Designing a minibinder against a phospholipase from Pseudomonadota

The binder covers a patch of this bacterial phospholipase where loops meet helices. Prolines, aromatic rings and other nonpolar side chains make up much of the patch, with polar and charged groups among them.

Target sequence: MTLSGPRRPPRSGKPPNAIVIFVHGYGADGSDLISLADHFAPVLPDALFLSPDAPGMTPHGGREWFPLTMRDPSEYKRGVEAAAPHLDRYIDAELERHSLDESRLALVGFSQGTMMSLHVGFRRPRPIAAVVGFSGLCAGAQADAVRPAPTLLVHGTHDEVLPAAFTLQASQVLGEAGIPVEWHFRPGLGHGIDGEGLGMAAVHLQTHLSKVPQV

Starting binder, 68 residues: GKSLEELIEEYRRLKKEVEELDERIKELEKEGDPANEAEINRLIQEKHLVYFDMELTADRIKAKIKAQ

Predicted structure:
Amino acid sequence: MTLSGPRRPPRSGKPPNAIVIFVHGYGADGSDLISLADHFAPVLPDALFLSPDAPGMTPHGGREWFPLTMRDPSEYKRGVEAAAPHLDRYIDAELERHSLDESRLALVGFSQGTMMSLHVGFRRPRPIAAVVGFSGLCAGAQADAVRPAPTLLVHGTHDEVLPAAFTLQASQVLGEAGIPVEWHFRPGLGHGIDGEGLGMAAVHLQTHLSKVPQV
Amino acid sequence: GKSLEELIEEYRRLKKEVEELDERIKELEKEGDPANEAEINRLIQEKHLVYFDMELTADRIKAKIKAQ
């Protein structure tokens, strides 16, 4: 079974030369993040933006990549490992459909979606172009993350759902695995994404997706 | 980098920290006072951060043993 969800075609109207996948958080769905494409399309006019709905349903009606109770600290690693094949198959299908490879792929996650992005993004057959993680954590060691990608992590200082300390821990884990990581705190922001964070993400995506290899 | 002995010592420290946090959480939950909900949640989040460090250290230990 292949995931589905909202999408935004390239602003230019041309065939896509890049794919950006939004990975939503626990209890949300693809509609939660697809509007972020409006902030990125001006600097990535040839990119296709995708926002798949996670495979599972929470008890309360939203979607989930994996069950998340916030009570068992081992659930994060188990969850991303169990859910990864769903996102991998979706990536495989979309890259094939548009005749692109990982060098033209970026992942942008939020919360549980960041956990997914930090797992899947370094375990593709080839290095992906970029990862952006909002308000998340890195679930487990990166010993088998063999294909680093430039990573931007952004976190609100007042996040009461996932404390900002998780982003510092993630930057340490990723750095030790040889993954280039830049991280930023947003003063006063809770569990969410603000305009400055989106601005940083736009620059990060533009930097790593706009430079097409010369033939 | 850290020696195998240093990693084992770090793992033991982190494990003890997780256990102490878990005991404190259980104490507050046993009291049943709704005023403790925020503190319980804070301690759970702290426990998860320490647990992640403990698991990372365990993986480093396994890698060090495998390399020898």

All structures here are computer models, and each effect on binding is a prediction drawn from them, not a measurement.

At the start, the binder engages through its second helix. Its His48 and Tyr51 meet the target stretch from Met70 to Tyr76, while its Leu49, Phe52, Leu56 and Arg60 follow the target's helical surface from Ala165 to Glu176. Each variant makes substitutions in the best binder so far, called the working design.

1. His48Trp is predicted to diminish binding sharply. The histidine nestles against target Met70, Arg71, Pro73 and Tyr76 and hydrogen-bonds to that tyrosine. With tryptophan, no reliable bound arrangement emerges. The double ring may be too large for this niche, and His48 stays.

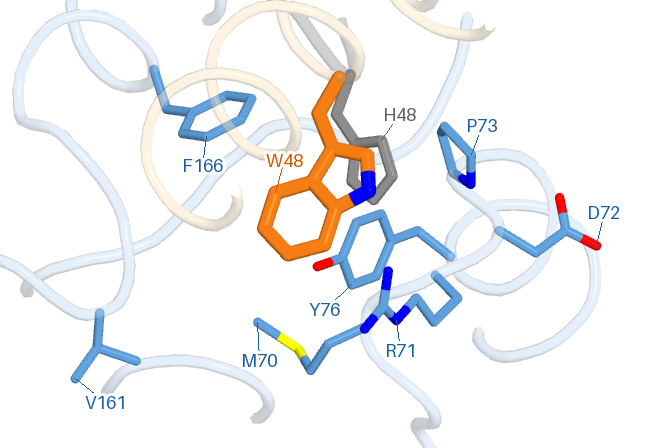
His48Trp beside target Met70, Arg71, Pro73 and Tyr76, with the old side chain gray, the new one orange and target residues blue. These views use one predicted model apiece and draw its polar contacts as dashes; the description keeps to bonds found in a majority of the models.

2. Phe52Asn leaves predicted binding about level. Phenylalanine lies against target Tyr76, Leu137, Phe166 and Gln169. Asparagine gives up Tyr76 and Leu137 but hydrogen-bonds to Gln169 and the Cys138 backbone, while binder Asp59 gains a salt bridge to target Lys77. Polar bonds plausibly offset the lost packing. With no clear advantage, the working design keeps Phe52.

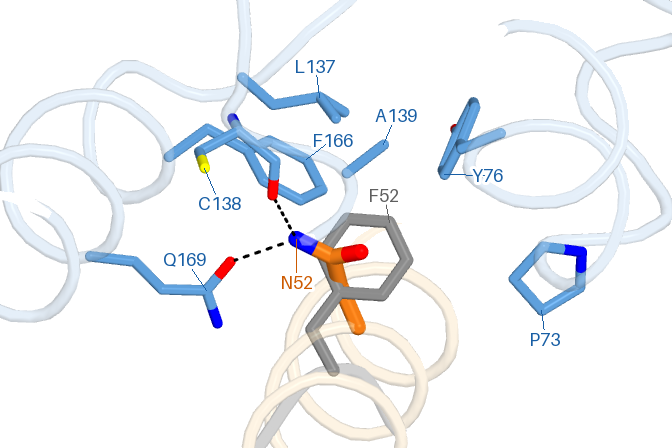
Phe52Asn among target Tyr76, Leu137, Cys138, Phe166 and Gln169.

3. Tyr51Val brings a large predicted loss. The tyrosine rests on target Pro73 and Ser74, and aromatic faces generally pair well with proline rings. The valine complex cannot be modelled with confidence, but a short, branched side chain probably fails to cover that surface.

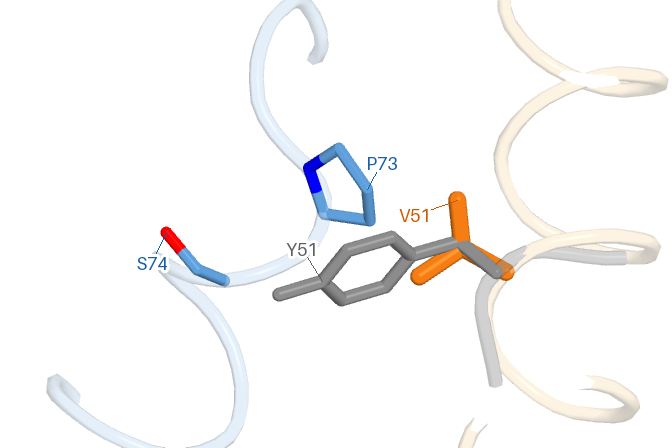
Tyr51Val next to target Pro73 and Ser74.

4. His48Phe is predicted to diminish binding. Phenylalanine keeps the histidine's neighbours and even adds target Asp72, but it cannot hydrogen-bond to Tyr76. This suggests that filling the space is only part of the histidine's job.

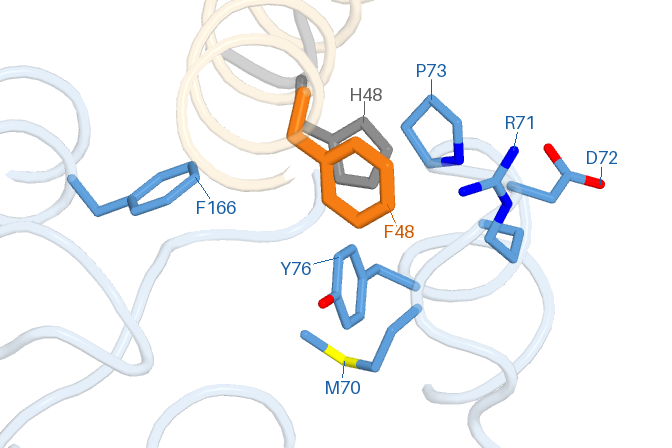
His48Phe with target Met70, Arg71, Asp72, Pro73 and Tyr76.

5. Leu49Gly produces a steep predicted loss. Leucine covers target Ala165 and Phe166, and its backbone hydrogen-bonds to Gln169. The glycine variant has no dependable placement on the target. Glycine removes the nonpolar side chain and tends to loosen helices, and either effect could contribute.

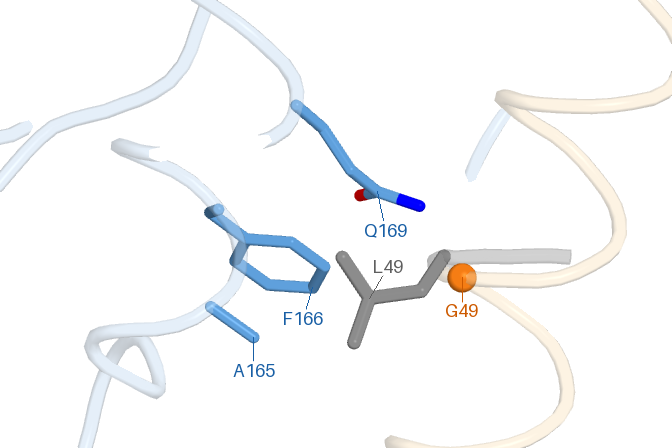
Leu49Gly opposite target Ala165, Phe166 and Gln169.

6. Phe52Trp gives a predicted loss. The larger ring extends to target Cys138, Ala139 and Gly140 but leaves Gln169, and binder His48 trades its packing on target Arg71 for Phe166. A wider footprint does not ensure a better fit, and here it may unsettle the neighbours.

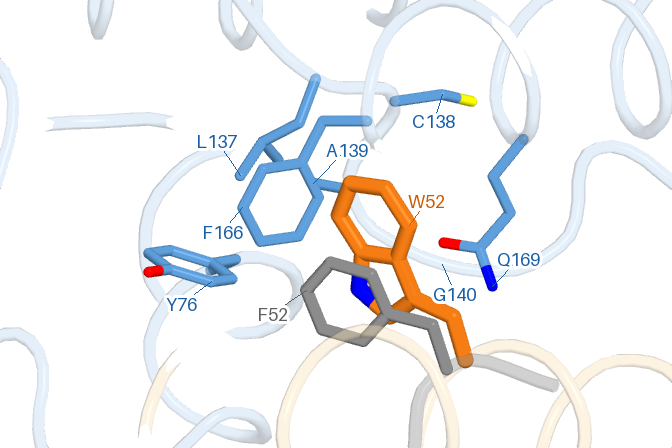
Phe52Trp with target Tyr76, Leu137 through Gly140, Phe166 and Gln169.

7. Leu49His is predicted to diminish binding greatly. No trustworthy complex is available to show what replaces the leucine's contacts. A reasonable inference is that a polar ring is poorly matched to the nonpolar side chains of target Ala165 and Phe166.

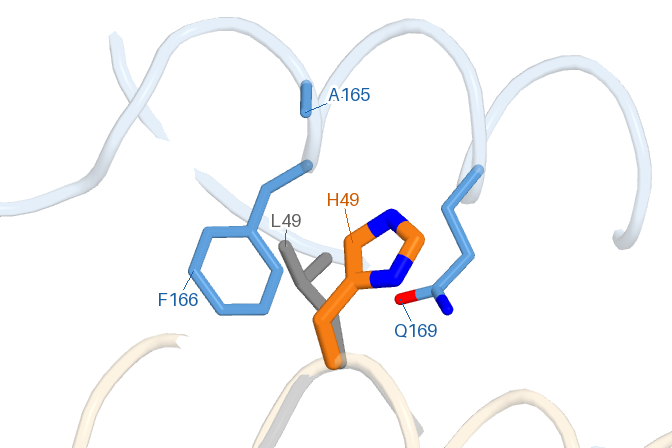
Leu49His facing target Ala165, Phe166 and Gln169.

8. Phe52His results in a predicted loss. Histidine bonds to the target's Cys138 backbone and touches Ala139 and Gln169, but loses Tyr76, Leu137 and Phe166. Asparagine makes the same backbone bond, so that bond alone seems insufficient to replace the phenyl ring. The working design is still the starting sequence.

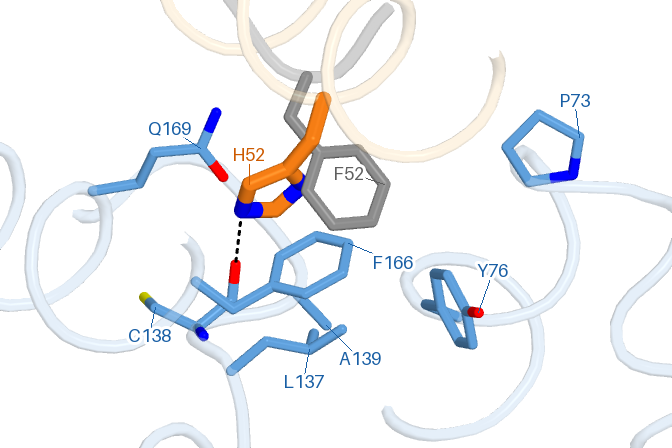
Phe52His amid target Tyr76, Leu137, Cys138, Ala139, Phe166 and Gln169.

9. Lys47Phe is predicted to boost binding. On the second helix, the lysine only grazes target Arg71 and Pro73, whereas phenylalanine settles onto the proline. Binder Asp22 also gains a salt bridge to Arg71, and His48 reaches target Phe166. Ring packing probably helps, as may removing a positive charge near the arginine. Phe47 joins the working design.

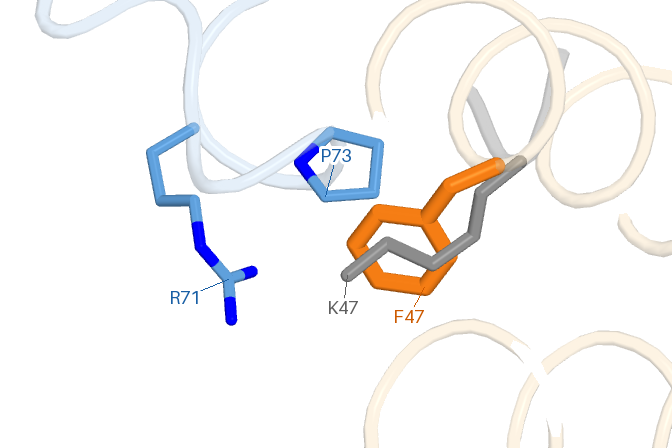
Lys47Phe beside target Arg71 and Pro73.

10. Lys26Glu and Asn41Lys together yield a predicted gain. Position 26, on the first helix, merely brushes target Arg71 before and after, although a negative charge should suit that neighbour. On the second helix, Asn41 has no lasting target contact, while Lys41 hydrogen-bonds to the backbone of target Glu160. Binder Ile25 also comes against Arg71. Both substitutions are carried forward, and their shares of the gain cannot be separated.

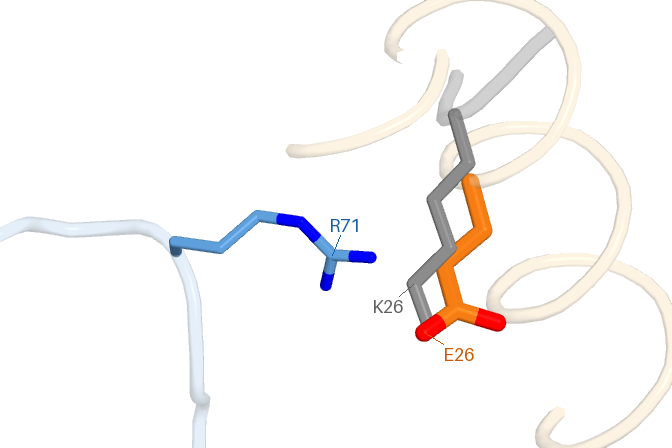
Lys26Glu near target Arg71.

11. Arg12Lys makes no appreciable difference to predicted binding. This first-helix position has no persistent contact with the target in either form, and the positive charge is conserved. The working design retains Arg12.

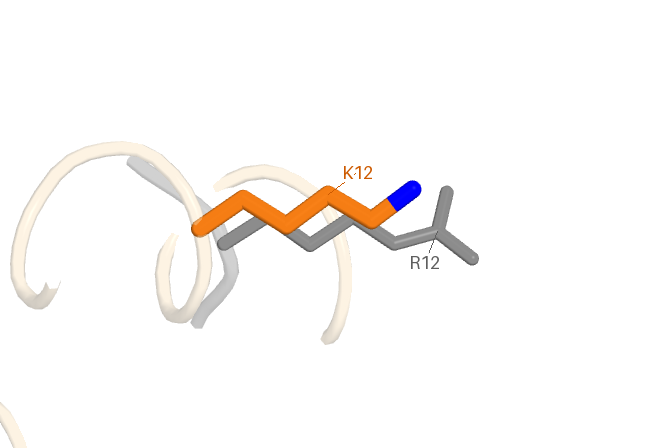
Arg12Lys, with no target residue near enough to be drawn.

12. Phe47Asp with Glu55Trp causes a large predicted loss. Trp55 reaches target Gly140 from a previously unengaged second-helix position, but Asp47 scarcely meets Pro73. Binder Asp22 and Ile25 also let go of target Arg71, and Tyr51 leaves target Ser74. Losing the ring at 47 is a plausible cause, though the tryptophan may share the blame. Neither is kept.

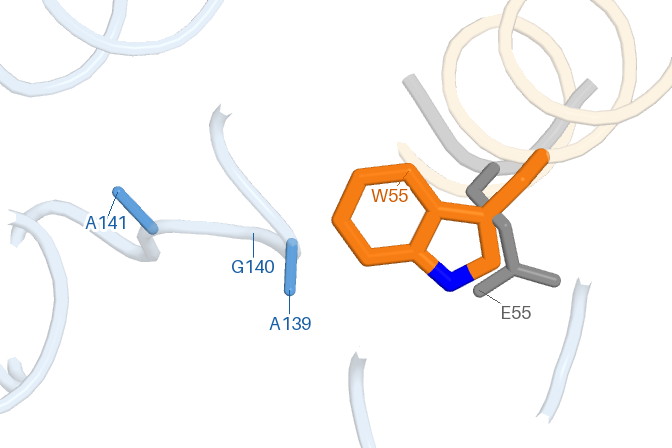
Glu55Trp alongside target Ala139, Gly140 and Ala141.

13. Gln45Val is predicted to boost binding. Both side chains sit against target Pro163 from the second helix, and compact, nonpolar valine may suit that ring better. The contacts do not really explain the gain: binder Lys41 loses its bond to target Glu160, and His48 loses target Met70 and a bond to the Arg71 backbone. Val45 enters the working design.

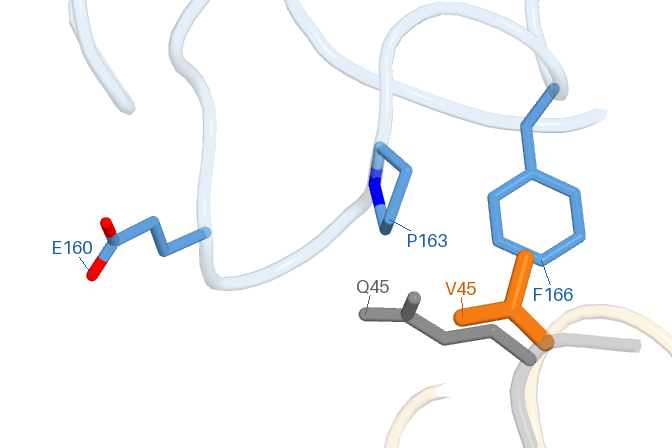
Gln45Val with target Glu160, Pro163 and Phe166.

14. Tyr51Asn plus Leu56His is predicted to diminish binding severely. Asn51 keeps target Pro73 but not Ser74. Leu56 spans target Gln172, Val173 and Glu176, whereas His56 rests only on Val173 and hydrogen-bonds to Glu176, which loses its salt bridge with binder Arg60. Either substitution could be responsible, although Tyr51Val already points to sensitivity at 51.

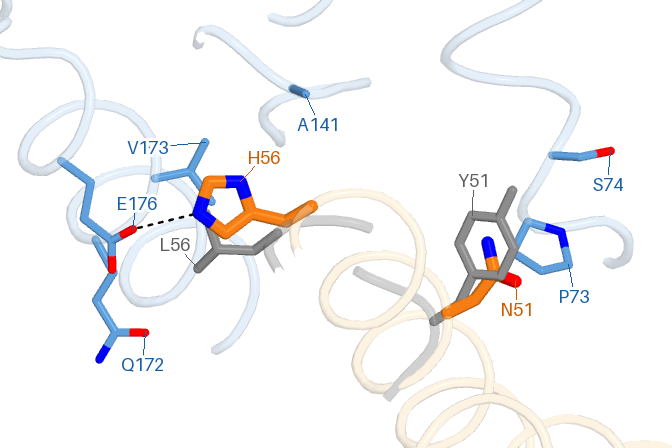
Tyr51Asn and Leu56His with target Pro73, Ser74, Gln172, Val173 and Glu176.

15. Phe52His, now made in the updated working design, gives a large predicted loss. This time histidine holds target Tyr76 and Leu137 but loses Phe166 and Gln169, and binder Leu56 slips from target Gln172 and Glu176. The same substitution thus sits differently in a different background, here apparently loosening the hold on the target's helical surface.

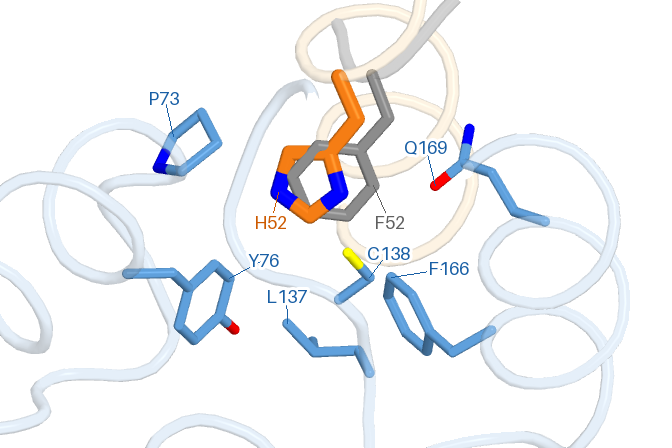
Phe52His surrounded by target Tyr76, Leu137, Phe166 and Gln169.

16. Leu49Tyr leads to a predicted loss. Tyrosine covers target Ala165 and Phe166 as leucine does. Elsewhere, hydrogen bonds form to target Arg71 and Gln142, while binder His48 stops packing against Arg71. These mixed changes offer no clear explanation, though the larger ring may shift how the helix sits.

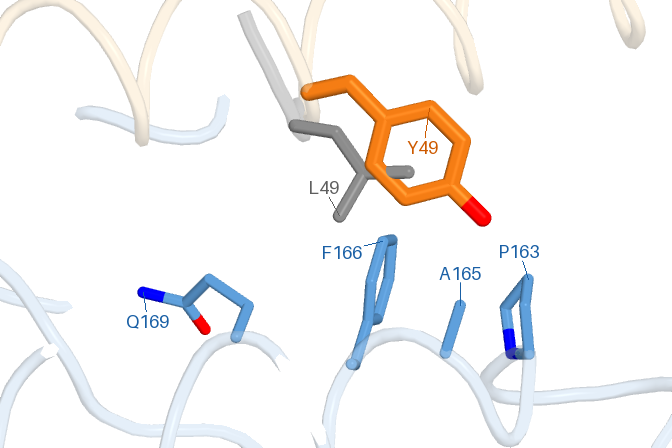
Leu49Tyr against target Pro163, Ala165, Phe166 and Gln169.

17. His48Ile is predicted to diminish binding. Isoleucine still touches target Pro73, Tyr76 and Phe166, but lacks the Arg71 contact and the hydrogen bond to Tyr76. Binder Leu49 and Leu56 lose some packing too. As with phenylalanine, a purely nonpolar side chain seems an incomplete substitute for histidine.

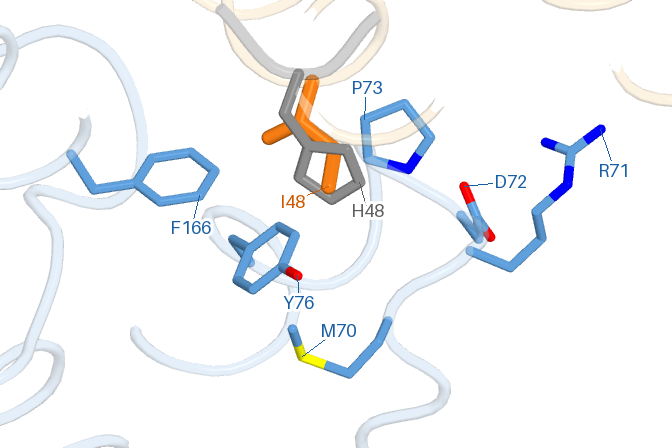
His48Ile among target Arg71, Pro73, Tyr76 and Phe166.

18. Ile25Ala leaves predicted binding essentially unchanged. Shortening this first-helix side chain removes most of its contact with target Arg71, but binder Glu29 comes to lie against the arginine, perhaps compensating. The working design keeps Ile25.

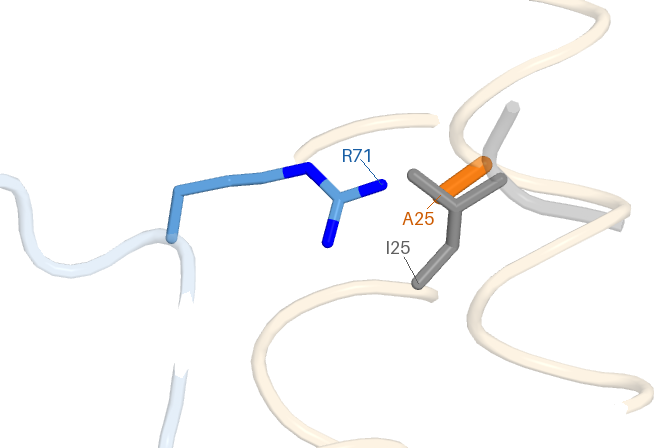
Ile25Ala next to target Arg71.

The best design overall is variant 13, which carries Lys26Glu, Asn41Lys, Gln45Val and Lys47Phe. Its interface is modelled with confidence, and it shows a large predicted gain over the start.

Final sequence: GKSLEELIEEYRRLKKEVEELDERIEELEKEGDPANEAEIKRLIVEFHLVYFDMELTADRIKAKIKAQ

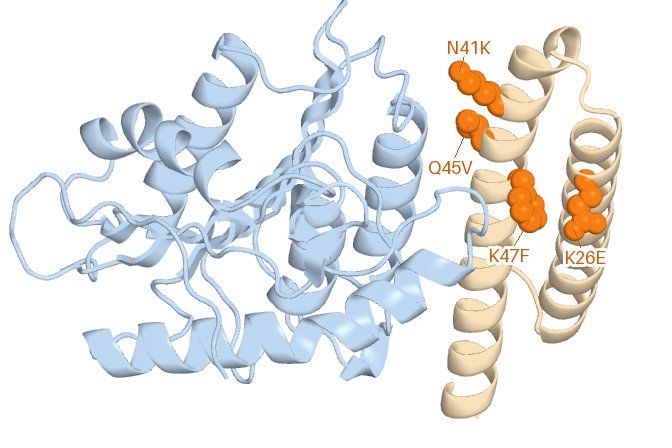
The whole final complex, with the target pale blue, the binder pale orange and side chains that differ from the start as orange spheres.

For this target, the predictions favor a helix anchored by binder positions 48, 49, 51 and 52. Position 48 prefers histidine, which combines a modest ring with a hydrogen bond to target Tyr76. Position 49 prefers a medium-sized nonpolar leucine over target Ala165 and Phe166, and 51 a tyrosine across target Pro73 and Ser74. At 52, phenylalanine and asparagine fare about equally, and they alone among the residues tried touch both target Phe166 and Gln169.

The predicted gains come from around this core: an aromatic ring at 47 against target Pro73, valine at 45 against target Pro163, and Glu26 with Lys41 as a pair. In the final model, Leu56 also rests on the target's helical surface, and salt bridges join binder Asp22 and Glu29 to target Arg71, binder Arg60 to target Glu176, and binder Lys66 to target Asp144, though no variant isolates their value. The predictions argue against bulky or purely nonpolar replacements at 48, glycine or rings at 49, short side chains at 51, and histidine or tryptophan at 52. They favor preserving the core and refining its edges.